# Designing a Minibinder Against Ribosomal Protein bL17

The target is large ribosomal subunit protein bL17 from *Baumannia cicadellinicola*.

Target sequence: MRHRKCGRKLNRNSSHLHAMLRNMAASLIINEVIKTTLPKAKELPRVVEPLITLAKHDNIANRRLVFAKIRSNEIVSKLFRELGPRFLNRTGGYTRILKCGFRAGDNAPMAYIEFVDRISANNSKDIN

Starting minibinder, the first parent sequence: DEYEFTEEEIENLEAIIEFIENDDKERLKEYFGGEVGEKYLDNLWEFYEENYDTLKELLEEAEQ

Predicted structure:
Amino acid sequence: MRHRKCGRKLNRNSSHLHAMLRNMAASLIINEVIKTTLPKAKELPRVVEPLITLAKHDNIANRRLVFAKIRSNEIVSKLFRELGPRFLNRTGGYTRILKCGFRAGDNAPMAYIEFVDRISANNSKDIN
Amino acid sequence: DEYEFTEEEIENLEAIIEFIENDDKERLKEYFGGEVGEKYLDNLWEFYEENYDTLKELLEEAEQ
């Protein structure tokens, strides 16, 4: 059924899920590392990595597309001024997940998710 | 500040909108395949598909 997008707002009907992922994406962009459950850490790149891909080309169309998703000028600015240029030479895979045990209480599997080039990009490029 | 869309921006908007309207994910993959690795292109498609209304608004504005 190819009319799901045209006649309905299914993405809007899951708006609380989108709000959670947006907030997590904002936190990752600001802090460059966050700790969360493993399932959420696995979902987050689906949201964050397209934003970084768009941020490689700083123009008004791309800034407005990213703003539609993130809705924060601070986060958009960091994406385009810092993260886009940092990852210009990567074709994807801007994040990595580091499993870190289980949360006490409910035994949820936990992970860190971080950007792969948190250390100075010049030093990382020069070393390898 | 740039308030005018470049010719390249307009061309990209038109192409992406056409791919989405025709449900032609493979053409989007070819269009970005030199810049984005194949296993990451599904996420890019989902992003543009989710922002189709914004893409159309931007193109309409650019054609004013």
């Amino acid at each position: 059924m190819r009319h799901r997008k045209c006649g309905r707002k299914l993405n809007r009907n899951s708006s609380h899920l989108h709000a959670m992922l947006r907030n997590m994406a904002a936190s990752l962009i600001i802090n460059e590392v966050i700790k969360t459950t493993l399932p959420k850490a696995k979902e987050l790149p689906r949201v964050v990595e397209p934003l970084i891909t768009l941020a490689k080309h700083d123009n008004i169309a791309n800034r407005r597309l990213v703003f539609a998703k993130i809705r924060s000028n601070e986060i958009v600015s960091k994406l385009f001024r810092e993260l886009g240029p940092r990852f210009l030479n990567r074709t994807g895979g801007y994040t990595r997940i580091l499993k870190c045990g289980f949360r006490a209480g409910d035994n949820a599997p936990m992970a860190y998710i971080e950007f792969v080039d948190r250390i100075s990009a010049n030093n990382s490029k020069d070393i390898n | 500040d740039e308030y005018e869309f470049t010719e390249e921006e307009i061309e990209n908007l038109e192409a992406i909108i056409e791919f989405i309207e025709n449900d032609d994910k493979e053409r989007l993959k070819e269009y970005f395949g030199g810049e984005v690795g194949e296993k990451y292109l599904d996420n890019l498609w989902e992003f543009y598909e989710e922002n189709y209304d914004t893409l159309k608004e931007l193109l309409e504005e650019a054609e004013q």

Every structure and every binding effect described here is computed by a model; none of it is a laboratory measurement.

## 1. N51->L

The model suggests that N51->L leaves affinity for the target higher than before, by a clear margin. Binder residue 51 sits on the third helix. As asparagine it makes only marginal contact with the target's L65 and A68; as leucine it packs against L65. Nearby, the binder's Y48 picks up the target's L54, while F47 loses L65 and L58 loses A61. The likely reason is polarity: a greasy side chain suits a greasy neighbor better than an amide does. The substitution is carried forward, so the parent sequence now has L51.

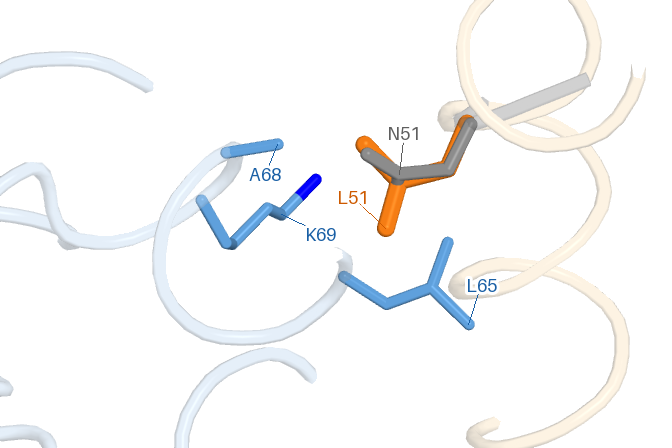
Close-up of N51->L, with the old side chain in gray, the new one in orange and target residues L65, A68 and K69 in blue. Throughout, dashed lines are the polar contacts of just the one model drawn; the description keeps to bonds found in a majority of the models.

## 2. E4->M + F5->L + E9->R

For E4->M + F5->L + E9->R, the model expects binding to fall, and steeply. In the parent sequence, the binder's F5 lies on the target's I60 and A61. E9, on the first helix, packs on N59 and A61, and its side chain hydrogen-bonds to the backbone of I60 and A61. In the mutant, L5 has no steady contact, R9 only grazes I60 and A61, and M4 finds nothing to hold. Binder residue Y40 also loses the target's T91. A plausible reading is that leucine covers less surface than phenylalanine and that arginine cannot replace glutamate's hydrogen bonds, but the three changes are not separated here. The parent sequence stays.

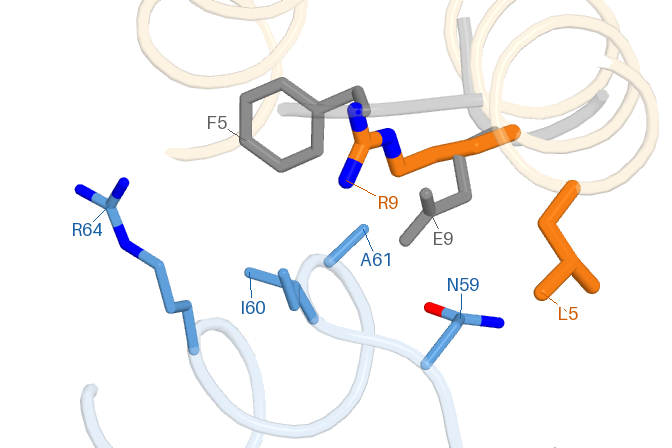
Close-up of E9->R and F5->L, with target residues N59, I60, A61 and R64.

## 3. T6->S + L28->F + L55->A

Variant T6->S + L28->F + L55->A, scored against the target: no predicted change in affinity to speak of. Binder residues 6 and 28 have no steady target contact before or after. L55, on the third helix, packs on the target's L65, and the smaller alanine barely reaches it. Elsewhere, the binder's L44 gains packing on T53, which may offset the loss. Since the three substitutions come together, the result does not prove that L55 is dispensable. The parent sequence is kept.

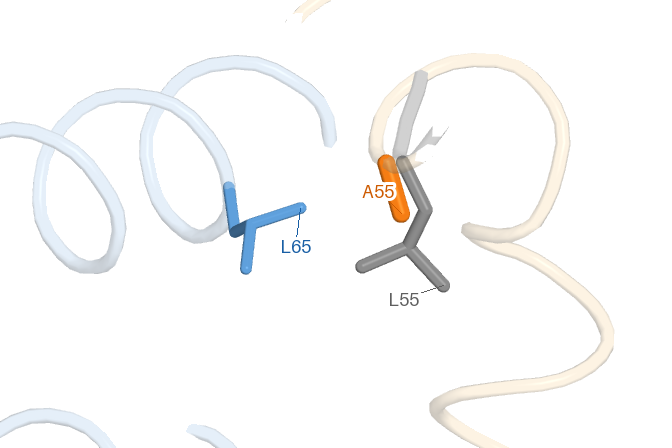
Close-up of L55->A, with target residue L65.

## 4. F47->E + L55->V + E61->M

With F47->E + L55->V + E61->M, the predicted hold of the binder on the target loosens severely. In the parent sequence, F47 packs on the target's P50, L51, L54 and K69, L55 packs on L65, and E61 forms a salt bridge with R64. The model cannot place this mutant reliably, so there are no new contacts to read. A charged glutamate in F47's largely nonpolar surroundings is a likely source of trouble, though the other two substitutions may share the blame. The parent sequence does not change.

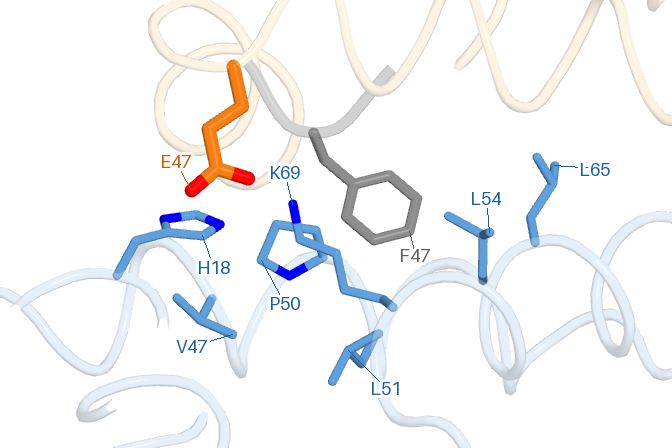
Close-up of F47->E, the variant laid onto the earlier design's pose, with target residues H18, V47, P50, L51, L54, L65 and K69.

## 5. E35->N + E46->S + L58->A

Assuming the binder acquires E35->N + E46->S + L58->A, the complex with the target is predicted to be far less stable. The binder's E35, in a loop, hydrogen-bonds to and packs on the target's H57. E46 forms a salt bridge with R46, and L58 packs on R64 and L65. The substitutions remove two negative charges and shorten a greasy side chain, which probably weakens several contacts at once. No dependable arrangement emerges for the mutant, so the individual costs remain unknown. The parent sequence stands.

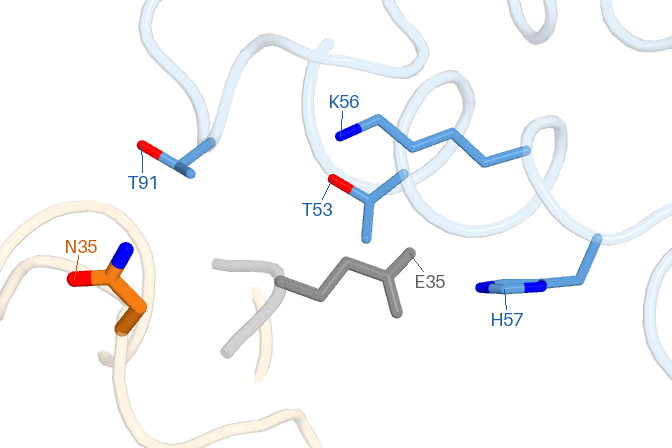
Close-up of E35->N, the variant laid onto the earlier design's pose, with target residues T53, K56, H57 and T91.

## 6. E9->R + E50->R + L55->S

Think of E9->R + E50->R + L55->S as a severe predicted downgrade to binding. Before the change, the binder's E9 holds the N59 to A61 stretch of the target, E50 forms a salt bridge with K69, and L55 packs on L65. Arginine at 50 would set positive charge against the positive K69, a probable cause of repulsion. The model settles on no trustworthy pose, and the three effects cannot be told apart. The parent sequence is retained.

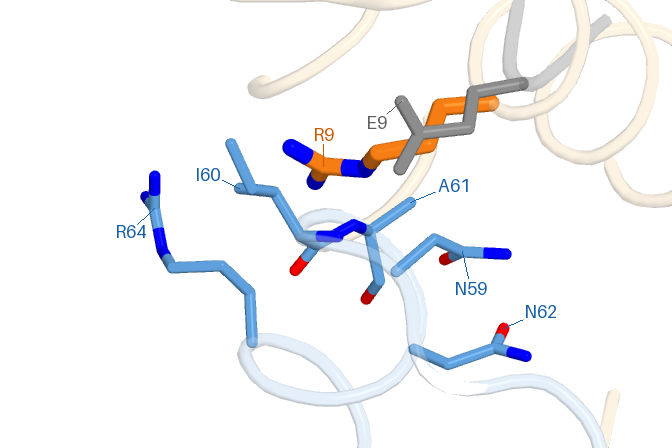
Close-up of E9->R, the variant laid onto the earlier design's pose, with target residues N59, I60, A61, N62 and R64.

## 7. D1->P

The model suggests that D1->P leaves affinity for the target about where it was. Binder residue 1 is at the start of the chain, in a loop, and has no steady target contact as either aspartate or proline. With no contact to lose, a flat result is unsurprising. It applies only to the parent sequence as it stands, with its present neighbors. D1 is kept.

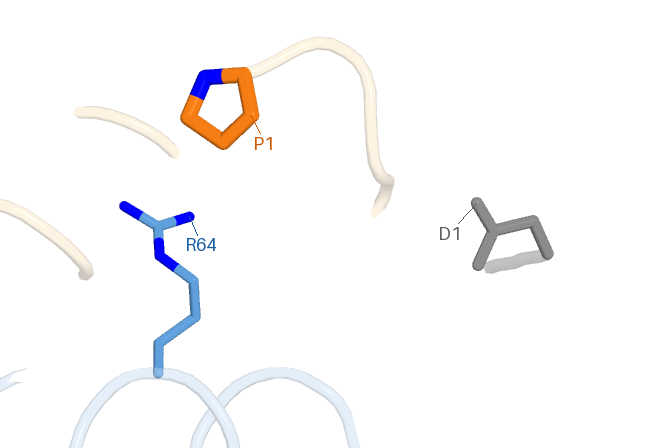
Close-up of D1->P, the old binder laid onto the new pose, with target residue R64.

## 8. E9->D

For E9->D, the model expects binding to hold roughly steady. The shorter aspartate keeps the packing on the target's N59 and A61 but no longer shows the hydrogen bonds to the backbone of I60 and A61. Meanwhile the binder's L13, further along the same helix, gains packing on A61. That new contact may make up for the lost hydrogen bonds. The parent sequence keeps E9.

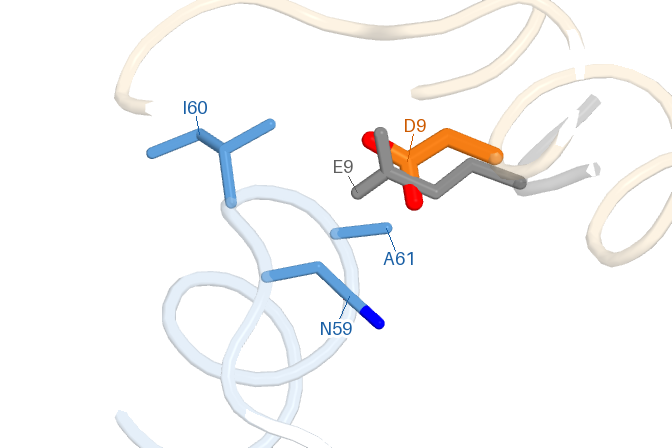
Close-up of E9->D, with target residues N59, I60 and A61.

## 9. F5->Q

Variant F5->Q, scored against the target: a clear predicted loss in affinity. This mutant tests binder position 5 alone. Phenylalanine packs on the target's I60 and A61; glutamine has no steady contact there. The binder's E9 also loses its packing and its hydrogen bond at A61, while F47 gains L65. The inference is that this patch favors a large aromatic side chain over a polar one. F5 stays in the parent sequence.

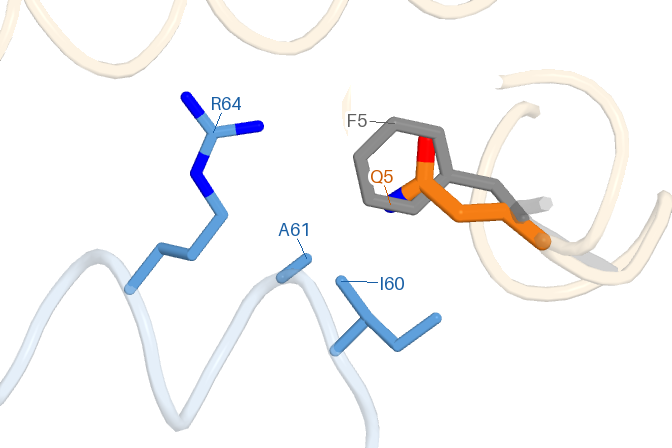
Close-up of F5->Q, with target residues I60, A61 and R64.

## 10. Y3->F

With Y3->F, the predicted hold of the binder on the target is essentially unchanged. The substitution removes a hydroxyl group from a loop residue. Both side chains touch the target's I60 only lightly, so the hydroxyl probably matters little here. The binder's T54 gains contact with A68, with no clear benefit. The parent sequence keeps Y3.

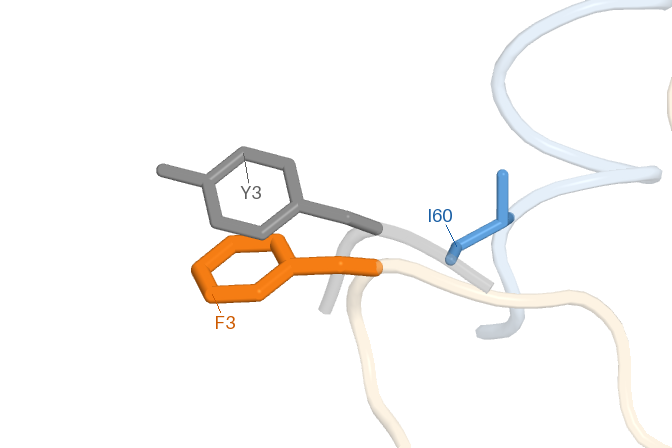
Close-up of Y3->F, with target residue I60.

## 11. E35->L + E50->P + L51->I

Assuming the binder acquires E35->L + E50->P + L51->I, the complex with the target is predicted to be much less stable. The parent sequence has E35 on the target's H57, E50 in a salt bridge with K69, and L51 packed on L65. Two of the three substitutions remove charged partners. Proline is also a poor fit within a helix, so E50->P may disturb the third helix itself. The mutant's pose is too uncertain to show which change matters most. The parent sequence remains.

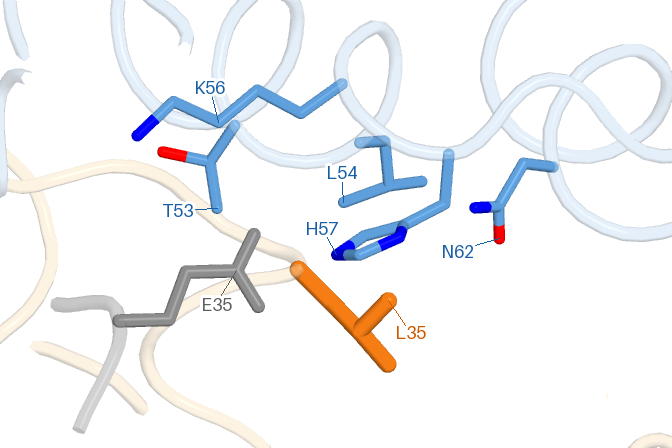
Close-up of E35->L, the variant laid onto the earlier design's pose, with target residues T53, L54, K56, H57 and N62.

## 12. F5->H + E35->K + Y48->H

Think of F5->H + E35->K + Y48->H as a large predicted downgrade to binding. The binder gives up F5 on the target's I60 and A61, E35 on H57, and Y48 on L54. Histidine is smaller and more polar than either aromatic residue it replaces, so it probably covers the nonpolar target surface less well. No reliable placement is available, and the shares of the three substitutions stay unresolved. The parent sequence is unchanged.

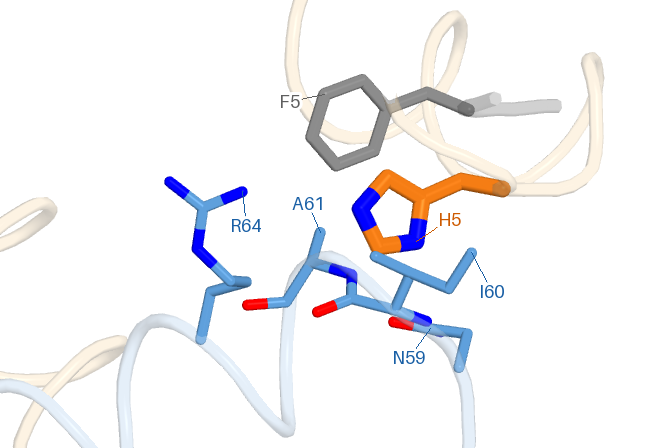
Close-up of F5->H, the variant laid onto the earlier design's pose, with target residues N59, I60, A61 and R64.

## 13. T54->W

The model suggests that T54->W leaves affinity for the target far lower than before. This is a single substitution on the third helix, where the binder's small T54 packs on the target's L65. Tryptophan is much bulkier, and there is probably too little room for it. The model finds no credible pose for the mutant, so a clash is an inference rather than something seen. T54 is kept.

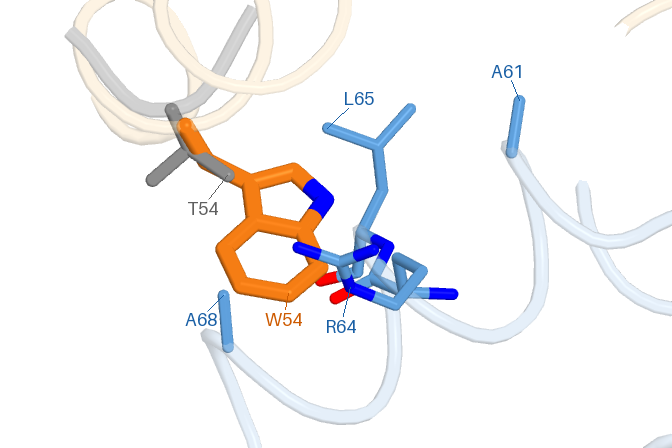
Close-up of T54->W, the variant laid onto the earlier design's pose, with target residues A61, R64, L65 and A68.

## 14. E2->P + Y3->E + E9->D

For E2->P + Y3->E + E9->D, the model expects binding to rise clearly. Binder residue 2 goes from a light touch on I60 to packing on the target's D58, N59, I60 and R63. The unaltered D1 now forms salt bridges with R63 and R81. E3 has no steady contact, D9 packs on N59 and A61, and L13 gains A61. The new contacts at the start of the chain offer a likely explanation, but the gain belongs to the set of three. All three are carried forward, joining L51 in the parent sequence.

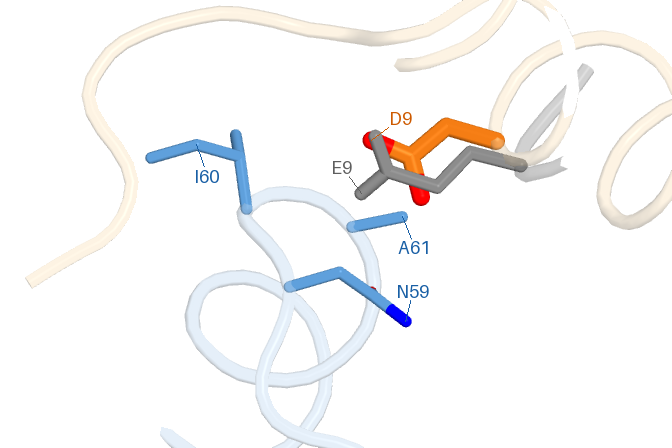
Close-up of E9->D, with target residues N59, I60 and A61.

## 15. P2->E

Variant P2->E, scored against the target: a clear predicted loss in affinity. Putting glutamate back at binder position 2 removes the packing on D58, N59, I60 and R63, and D1 loses its salt bridges with R63 and R81. This isolates proline's contribution: with E3 and D9 in place, P2 helps. Its compact, nonpolar ring probably suits this spot better than a charged chain. P2 stays in the parent sequence.

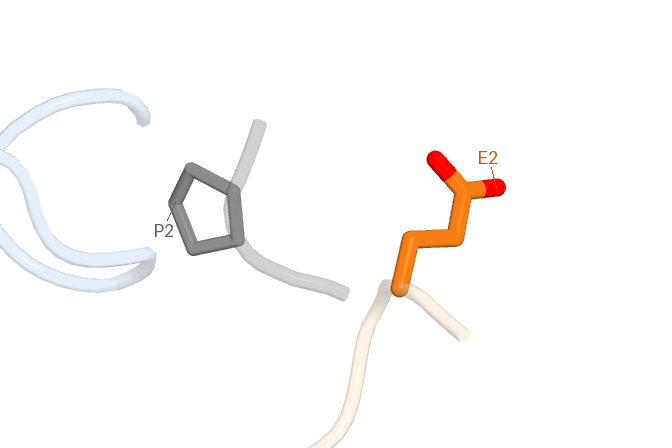
Close-up of P2->E, the old binder laid onto the new pose, with no target residue near enough to be drawn.

## 16. P2->K

With P2->K, the predicted hold of the binder on the target loosens clearly. Lysine only brushes I60, and the D1 salt bridges with R63 and R81 disappear again. Glutamate and lysine carry opposite charges yet both fall short of proline, so the sign of the charge alone does not explain the loss. The parent sequence keeps P2 and is the best design overall, predicted to bind far better than the starting one. It carries E2->P, Y3->E, E9->D and N51->L.

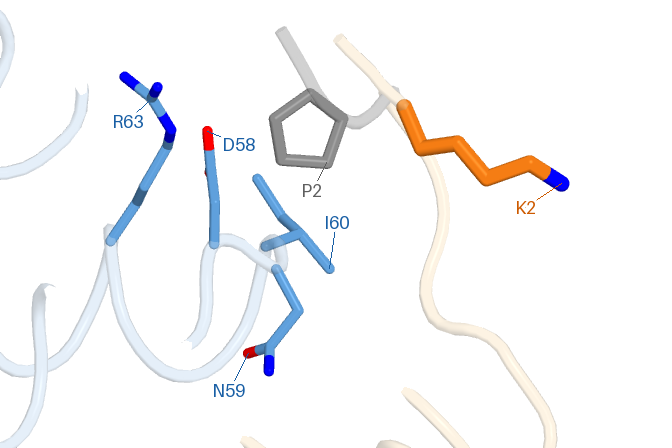
Close-up of P2->K, with target residues D58, N59, I60 and R63.

Final sequence: DPEEFTEEDIENLEAIIEFIENDDKERLKEYFGGEVGEKYLDNLWEFYEELYDTLKELLEEAEQ

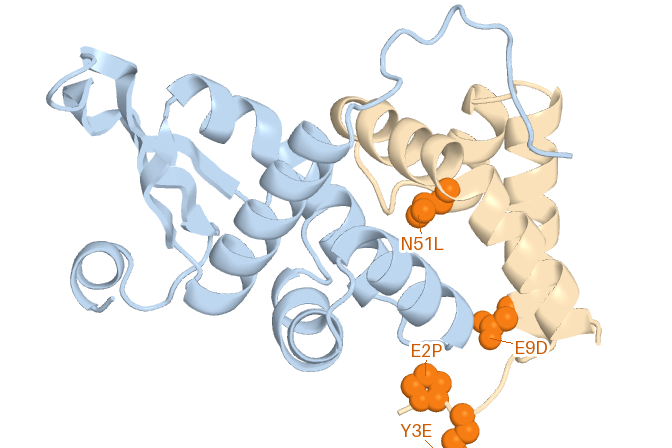
The whole final complex, target in pale blue and binder in pale orange, with the side chains that differ from the start as orange spheres.

## What this target wants from a binder

The predictions favor a third helix with a greasy face. F47 covers the target's P50, L51, L54, L65 and K69, while L51, L55 and L58 gather around L65. Leucine at 51 has the clearest support, since it was tested alone against asparagine. Position 54 calls for something small: threonine fits, and tryptophan is predicted to be very costly. L55 is less certain, because alanine was tolerated in one combination.

Around that face, the target presents positive charge. The final model pairs the binder's E46 with R46, E50 with K69, and E61 with R64, while E35 meets H57. Keeping these acids is sensible, and placing positive charge opposite K69 looks risky, but every test of these positions came in a combination.

At the start of the chain, the predictions favor proline at 2, with D1 reaching R63 and R81. Both charged replacements for P2 lose those contacts. Position 5 favors phenylalanine over glutamine on I60 and A61. Position 9 accepts glutamate or aspartate, whereas arginine appears only in combinations that fare badly.

The broad advice is to match greasy side chains to the L65 region, acids to the basic residues, and size to the space available.